The target is a helicase associated domain-containing protein from Streptomyces, possibly a single domain of it.

Target sequence: MGSAPTSQSRRRRQEPGPQQRRDGDGGGTAAGPRRQRPGRLSSAVGERHARSWAADHGHLCPPIKIVRDGFPLGKWLDSQRQLAKKRTSPSPTQQVLATIDPWWNPPWPILWQRAYHHAHTHPRHPVARQWLHNQQRGWPLLHPHQQHLLTTASLLSM

Starting nanobody, numbered sequentially along the chain: QVQLQESGGGVVGPGGSLRLACAFSGRTSSILGSAWFRQTPGEERDFVAAIAWFGDITSYGDFVEGRFTITRDNAKNTVNLQMNFLKPEDTADYYCAASKGTAVIANPDYWGQGTQVTVSS

In silico complex, binder last:
């Protein structure tokens, strides 16, 4: 497998319509009216709950168990992260999520990002203080953007 | 406890340029990003541009069409919006906002007072 293709192959590769990537929605055709296109309704509902969560909490990294108004938001976001691993470019839903929070799907473990948001919100909590101490002890192993998050919020001074 | 002060608004002809600045003061260490919004009378605020402190990630509203650039000057503790090729429909009150979260656009925690931009012949 050679290096990245030329610019012409980039332009041509984005042209297939979204319908082929949807795989024809396994449940959409056979169901009654309320089951029509459940994937599309789920995506729009998920995006709405994601915006509501981000407006309240400042990020898109809720604990996986979080349910908002009956919607399993934590699991839904995790499924979007798993789908993103299989794509070369973001889906329309993933573009919306990145617009809301550019770190919705960070290049480090999501558990790290969740711990970061907890520590930023509750810096005096004993769990957060221990976590921050551990980050300082492991500083050279952190991604540069993890380091920036910790220093920008003054959670750790180096 | 964070204060934001916009400056740089004014009157300019179509096709002209303006540079808005947002100066941060107070306890700014918890801020993770900033954004510009605009509002015309009787309408909701529209998102213009955002910049996250971590990685200097920027995003823009669709209507910007490459005409505006948001930048951060950490030494001066300011965020700037360079607006080029201004159109009459860009006429609005422009507001700076700041967020304590990474969802900068969705979670504005602090607002400035606004600065008027008028584009007319």
């Amino acid at each position: 497998m050679g290096s990245a293709p030329t610019s012409q192959s980039r332009r041509r590769r984005q042209e297939p319509g979204p319908q082929q990537r949807r795989d024809g929605d396994g449940g959409g055709t056979a169901a009654g009216p309320r089951r029509q296109r459940p994937g599309r309704l789920s995506s729009a509902v998920g995006e709405r709950h994601a915006r509501s969560w981000a407006a309240d909490h400042g990020h898109l990294c809720p604990p996986i168990k979080i349910v908002r108004d009956g919607f399993p938001l934590g699991k839904w976001l995790d499924s979007q992260r798993q789908l993103a691993k299989k794509r070369t470019s973001p889906s329309p839903t993933q573009q919306v999520l990145a617009t809301i929070d550019p770190w919705w799907n960070p290049p480090w473990p999501i558990l790290w990002q969740r711990a970061y948001h907890h520590a930023h919100t509750h810096p005096r909590h004993p769990v957060a203080r221990q976590w921050l101490h551990n980050q300082q002890r492991g500083w050279p192993l952190l991604h540069p953007h993890q380091q920036h998050l910790l220093t920008t919020a003054s959670l750790l001074s180096m | 406890q964070v204060q934001l002060q916009e400056s740089g608004g004014g009157v300019v002809g179509p096709g002209g340029s303006l540079r808005l600045a947002c100066a941060f003061s107070g306890r700014t260490s918890s801020i993770l990003g900033s954004a510009w919004f605009r509002q015309t009378p009787g309408e909701e605020r529209d998102f213009v541009a955002a910049i996250a402190w971590f990685g200097d990630i920027t995003s823009y509203g669709d209507f910007v069409e490459g005409r505006f650039t948001i930048t951060r000057d950490n030494a001066k503790n300011t965020v700037n919006l360079q607006m080029n090729f201004l159109k009459p429909e860009d006429t609005a009150d422009y507001y700076c906002a700041a967020s304590k979260g990474t969802a900068v656009i969705a979670n504005p925690d602090y607002w400035g007072q606004g600065t008027q931009v008028t584009v007319s012949s």

All structures and binding effects described here are computed, and none has been measured.

## Round 1: I57→T and N107→T

In the starting nanobody, the first template, I57 of CDR2 packs on target P102 and W103. N107 of CDR3 hydrogen-bonds to the backbone of target A55 and rests on G58. With threonine at both positions, predicted binding is much weaker, and the template is kept. No reliable pose emerges. The shorter side chains may fall short of both patches, but their effects cannot be separated.

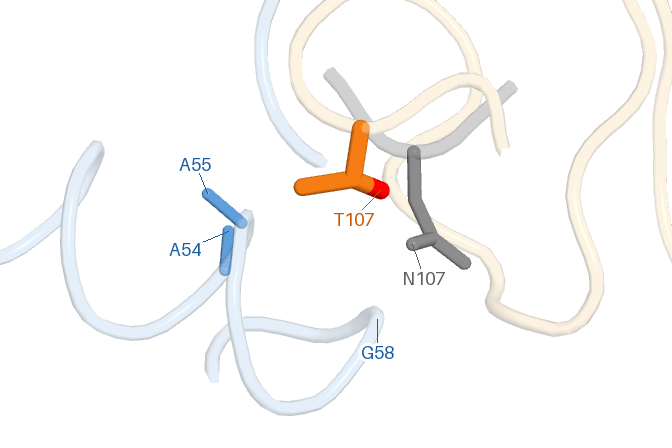
Binder N107→T near target A54, A55 and G58, with the old side chain gray, the new one orange and target residues blue. These views use one predicted model apiece and draw its polar contacts as dashes; the text goes by what most predictions agree on, which may be fewer bonds.

## Round 2: A106→E

A106 in CDR3 lies against target A54. Predicted affinity rises with glutamate, and this variant becomes the template. In a shifted pose, E106 packs on target R51, A54 and A55 and forms a salt bridge with R51. Greater reach along this helix and a complementary charge probably both help.

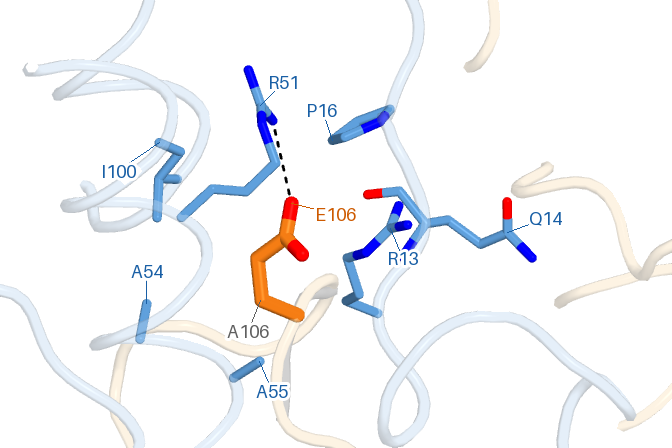
Binder A106→E near target R51, A54 and A55, with the old binder laid onto the new pose.

## Round 3: F54→L and G101→F

F54 in CDR2 sits against target W103, H148, L149 and T152, while G101 in CDR3 only grazes target G58. The variant scores far below the template and is dropped. The model cannot place it confidently. Leucine may cover the largely hydrophobic patch less well, or a ring at 101 may crowd the loop.

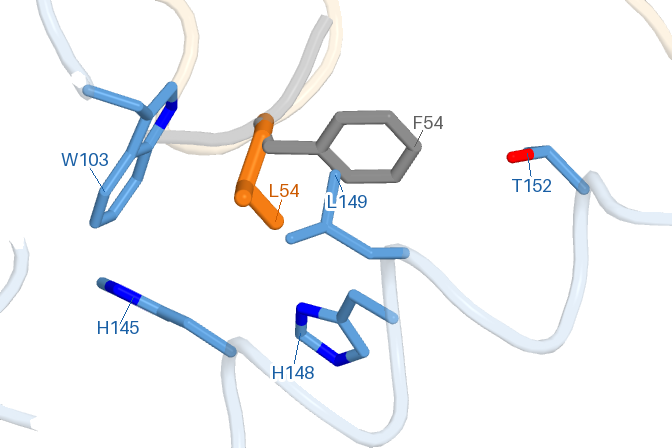
Binder F54→L, overlaid on the earlier pose, near target W103, H148, L149 and T152.

## Round 4: S29→K

S29 in CDR1 makes marginal contact with target T152. Predicted affinity is essentially unchanged, so the template stays. K29 reaches target S154 and the pose shifts. Binder F54 gains target P102 but loses H148, binder E106 trades target A55 for I100, and binder W111 leaves target P5. These exchanges appear to cancel.

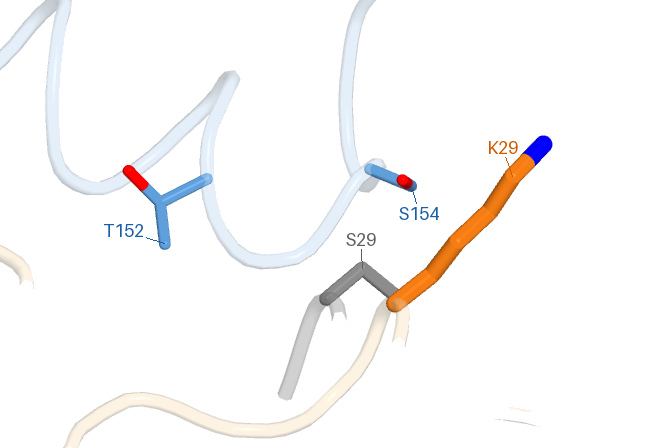
Binder S29→K near target T152 and S154.

## Round 5: S30→N

The backbone of S30 in CDR1 hydrogen-bonds to target H120. The asparagine variant scores level with the template and is not adopted. After a shift in pose, N30 only brushes H120, suggesting that this hydrogen bond contributes little.

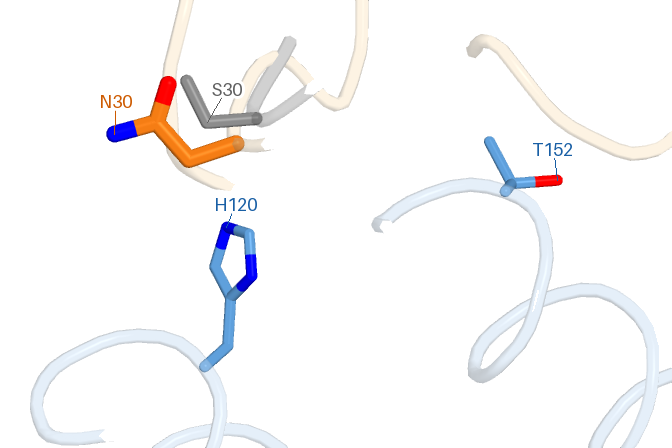
Binder S30→N near target H120 and T152.

## Round 6: S29→E and N107→T

Binder S29 lies at the edge of target T152, and binder N107 bonds to the target A55 backbone while resting on G58. By the model, this pair is far less likely to bind, and it is discarded. There is no dependable pose to inspect. Suspicion falls on T107, shared with round 1, because position 29 tolerates lysine, although a negative charge there could also be harmful.

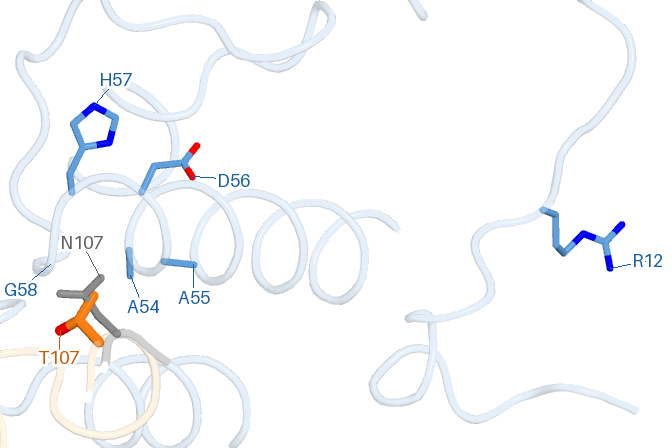
Binder N107→T near target A55, D56, H57 and G58.

## Round 7: S30→T and A103→Y

Binder S30 holds target H120 through its backbone. A103 in CDR3 forms a backbone-to-backbone hydrogen bond with target G58 and packs on G58 and I100. Predicted affinity falls sharply, leaving the template in place. The complex is not confidently modelled. Where main chains approach this closely, tyrosine may not fit, though T30 is not tested alone.

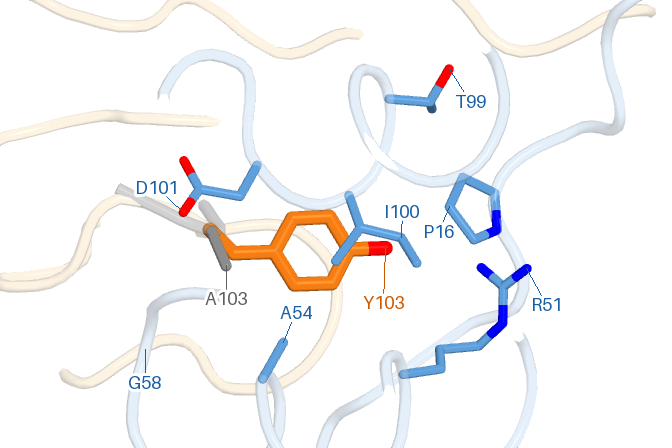
Binder A103→Y, overlaid on the earlier pose, near target A54, G58 and I100.

## Round 8: F54→R and T102→H

Binder F54 covers the target patch around W103 and L149. T102 in CDR3 pairs its backbone with that of target G58, hydrogen-bonds to D101 and packs on W103 and H117. The variant is far inferior by the score and is set aside. No credible pose results. Arginine may bring charge into a hydrophobic site, and histidine may be too large to reproduce threonine's bonding geometry.

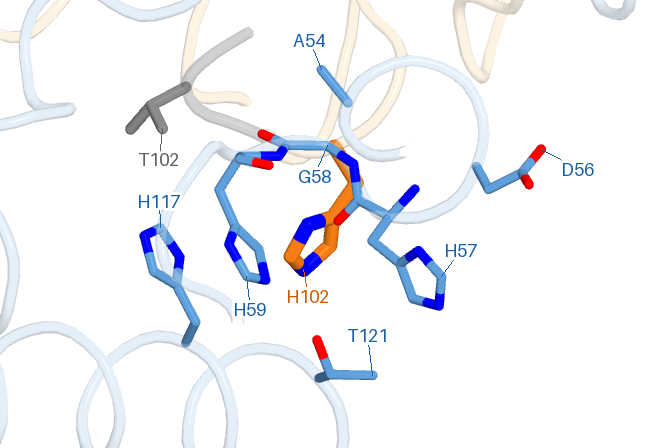
Binder T102→H, overlaid on the earlier pose, near target G58, H59 and H117.

## Round 9: I57→F and P108→A

In the template, binder I57 packs on target P102, and P108 of CDR3 just touches target R12. Predicted binding is stronger, and both replacements are carried forward. F57 stays on P102, while A108 has no persistent contact. Binder F54 exchanges target H148 for P102, and framework R45 leaves target P5. An aromatic face may suit the proline ring better, or losing the binder's proline may relax CDR3; the contacts do not settle which.

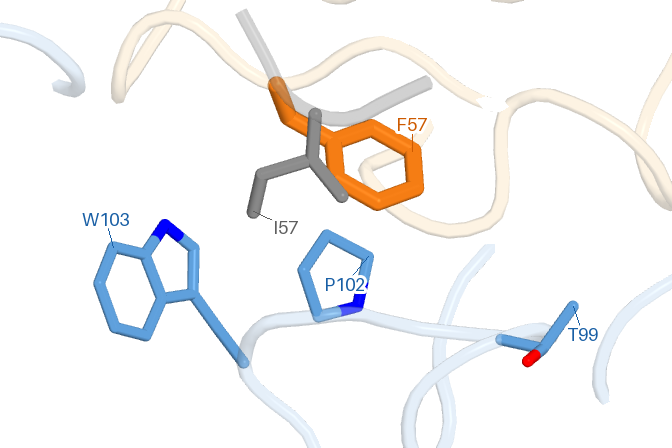
Binder I57→F near target T99, P102 and W103.

## Round 10: S30→N

This replacement returns on the updated template, where binder S30 still bonds to target H120 through its backbone. Predicted affinity holds steady, and serine is retained. The pose shifts, but N30 keeps the hydrogen bond this time, as is plausible for an interaction that uses the main chain.

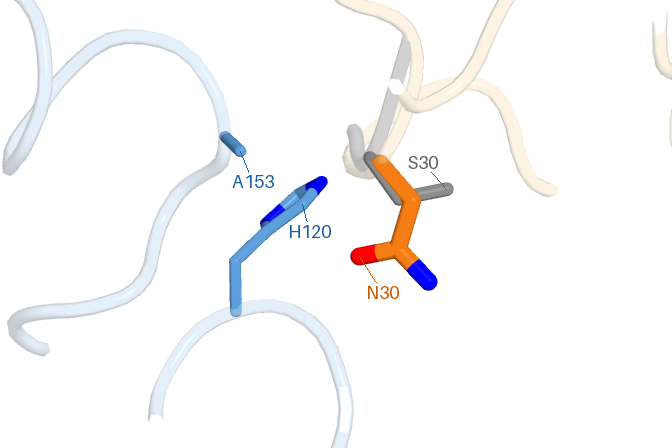
Binder S30→N near target H120 and A153, with the old binder laid onto the new pose.

## Round 11: F54→M and A103→R

Binder F54 now contacts target P102, W103 and L149, and binder A103 nestles against target G58 and I100. The pair scores far below the template and goes no further. Its placement is uncertain. Methionine is hydrophobic but lacks a flat ring, and arginine is probably too long for the space at 103. Either could account for the loss.

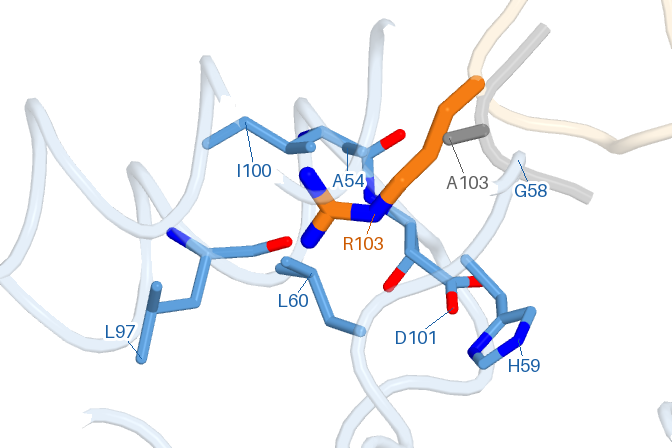
Binder A103→R, overlaid on the earlier pose, near target G58, L60 and I100.

## Round 12: T102→R and I105→A

Binder T102 hydrogen-bonds to target G58 and D101 and packs on H117, while I105 in CDR3 skims target T99. Predicted binding is much weaker, so neither replacement is kept. The model finds no convincing pose. Arginine could in principle pair with D101, but may be too bulky here. I105 might also support the loop's shape.

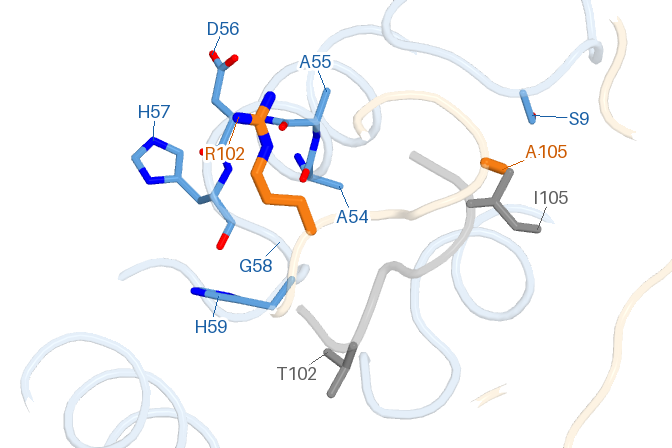
Binder T102→R and I105→A, overlaid on the earlier pose, near target H57, G58 and H59.

## Round 13: A103→G

This replacement removes just the methyl group from binder A103, which packs on target G58 and I100. Predicted affinity falls steeply, and alanine stays. No pose is reliable, and here one change is responsible. Glycine probably loses packing and loosens the backbone that bonds to G58. Alongside the tyrosine and arginine variants, this suggests a site that needs a small side chain.

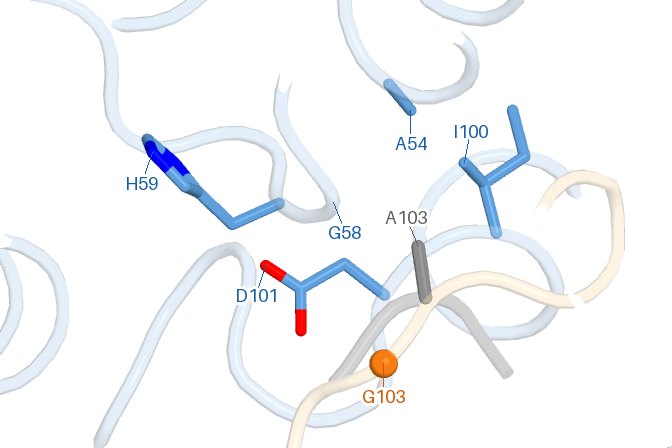
Binder A103→G near target A54, G58 and I100.

## Round 14: G55→H and E106→L

G55 in CDR2 lightly touches target H145 and H148. Binder E106 packs on target R51, A54 and I100, with a salt bridge to R51. The variant scores about the same as the template, which is retained. In the shifted pose, H55 meets target W103, and L106 packs on target R51, A55 and I100. Binder F54 gains a backbone hydrogen bond to target H148, binder F57 reaches target T99, and binder W53 leaves target T152. The new contacts may offset the lost salt bridge.

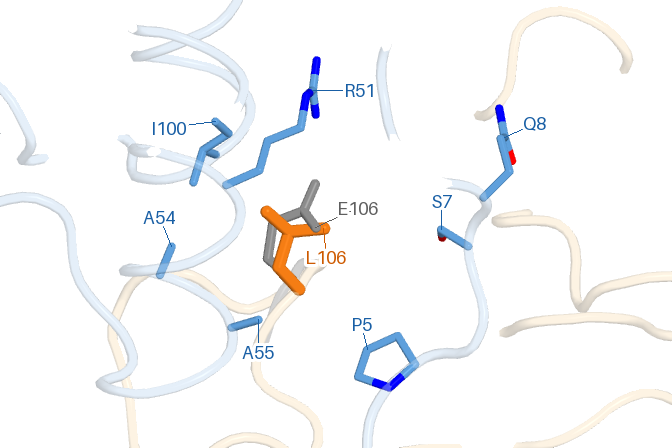
Binder E106→L near target R51, A54, A55 and I100.

## Round 15: I31→V and A52→W

I31 in CDR1 has only glancing contact with target T152, and A52 in CDR2 has no lasting target contact. The pair is superior by the score and becomes the template. With the pose shifted, W52 packs on target P102, V31 makes no regular contact, and binder A103 gains target A54. More aromatic surface against P102 is the likelier explanation, although the two replacements are not tested separately.

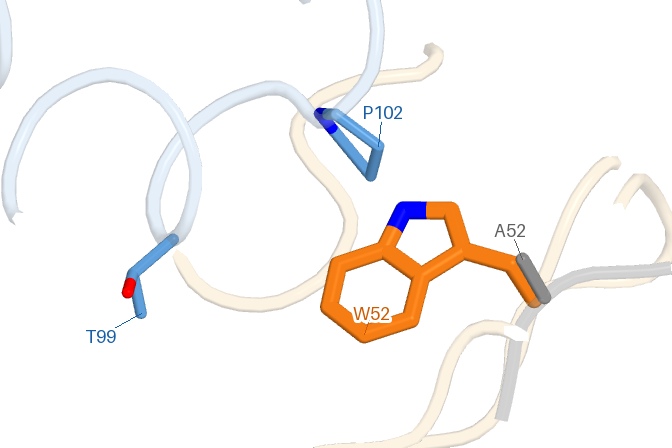
Binder A52→W near target T99 and P102.

## Round 16: S29→T and A103→F

Binder S29 grazes target T152, A153 and S154. Binder A103 fits among target A54, G58 and I100, with its backbone bonded to G58. The model rates this variant much less likely to bind, and the template stands. No confident complex forms. Crowding by F103 would agree with the other bulky replacements there, though T29 cannot be excluded.

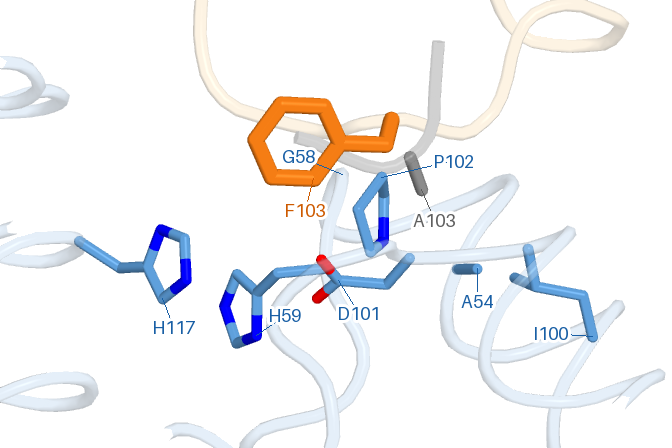
Binder A103→F, overlaid on the earlier pose, near target A54, G58 and I100.

## Round 17: F57→I and E106→A

Both replacements restore starting residues. Binder F57 packs on target P102 and W103, and binder E106 lies along target R51, A54 and A55, salt-bridged to R51. Predicted affinity falls, so the reversions are rejected. The pose shifts: I57 keeps only P102, A106 loses R51, and binder A103 leaves target A54. The decline is consistent with undoing round 2, and losing the ring at 57 may add to it.

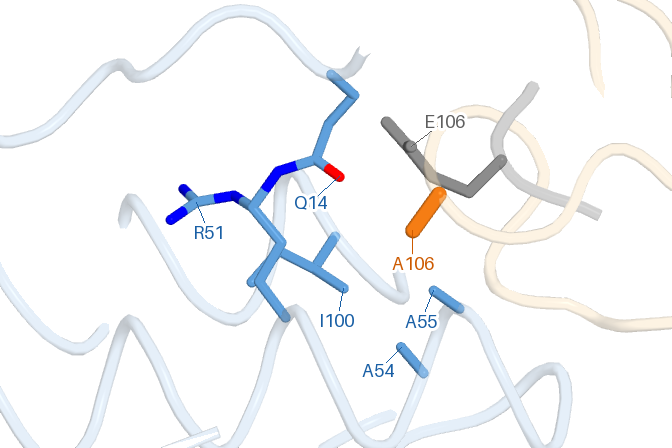
Binder E106→A near target R51, A54 and A55.

## Round 18: F57→L and N107→S

Binder F57 spans target P102 and W103, while binder N107 bonds to the target A55 backbone and packs on G58. The variant scores below the template and is not taken up. In a shifted pose, L57 loses W103, S107 touches A55 without the hydrogen bond, and binder A103 loses target A54. Leucine probably covers less surface, and serine, like threonine, may be too short to bond as asparagine does.

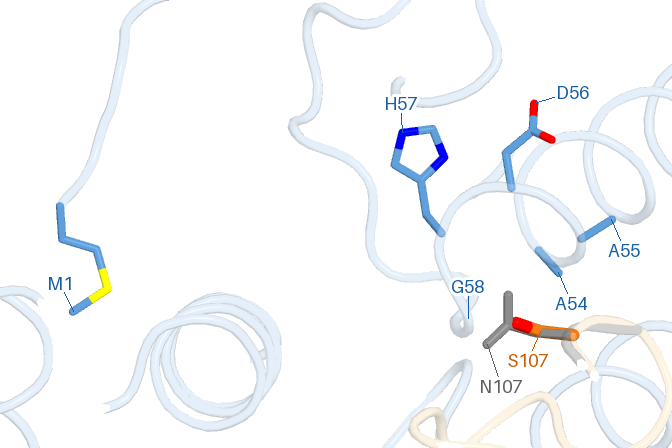
Binder N107→S near target A55, D56, H57 and G58.

## Final design

The best design is the template from round 15, carrying I31→V, A52→W, I57→F, A106→E and P108→A. It scores far above the starting nanobody, and its interface is predicted with confidence.

Final sequence: QVQLQESGGGVVGPGGSLRLACAFSGRTSSVLGSAWFRQTPGEERDFVAAIWWFGDFTSYGDFVEGRFTITRDNAKNTVNLQMNFLKPEDTADYYCAASKGTAVIENADYWGQGTQVTVSS

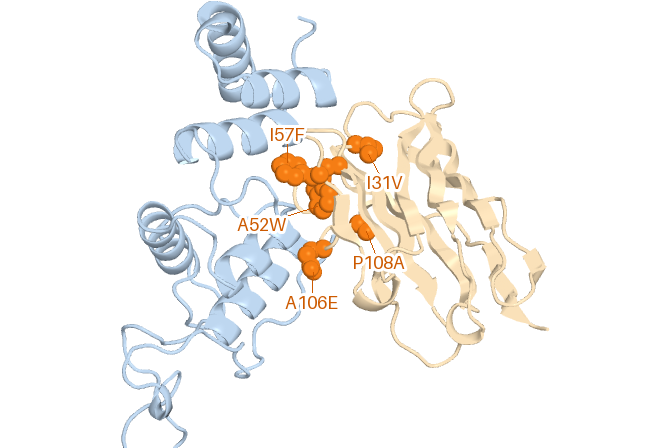
The whole final complex, with the target pale blue, the binder pale orange and side chains that differ from the start as orange spheres.

## What the predictions favor

In CDR3, the predictions favor a close fit around target G58. Binder T102 and A103 both pair with its backbone, the small hydroxyl-bearing T102 also bonds to target D101, and the methyl of A103 fits by target A54 and I100. Binder N107 supplies an amide for the target A55 backbone. At binder 106, glutamate is preferred to alanine opposite target R51, while leucine is tolerated in combination with H55.

In CDR2, the predictions favor aromatic side chains: W52, F54 and F57 around target P102, with the phenylalanines also on W103, F54 extending to H148 and L149, and W53 on T152. CDR1 lies near target H120 and appears more permissive, accepting K29 or N30 without predicted gain.

The clearest replacement to avoid is glycine at binder 103. Evidence from paired replacements also argues against bulky residues at 102 or 103, nonaromatic residues at 54 or 57, and threonine or serine at 107.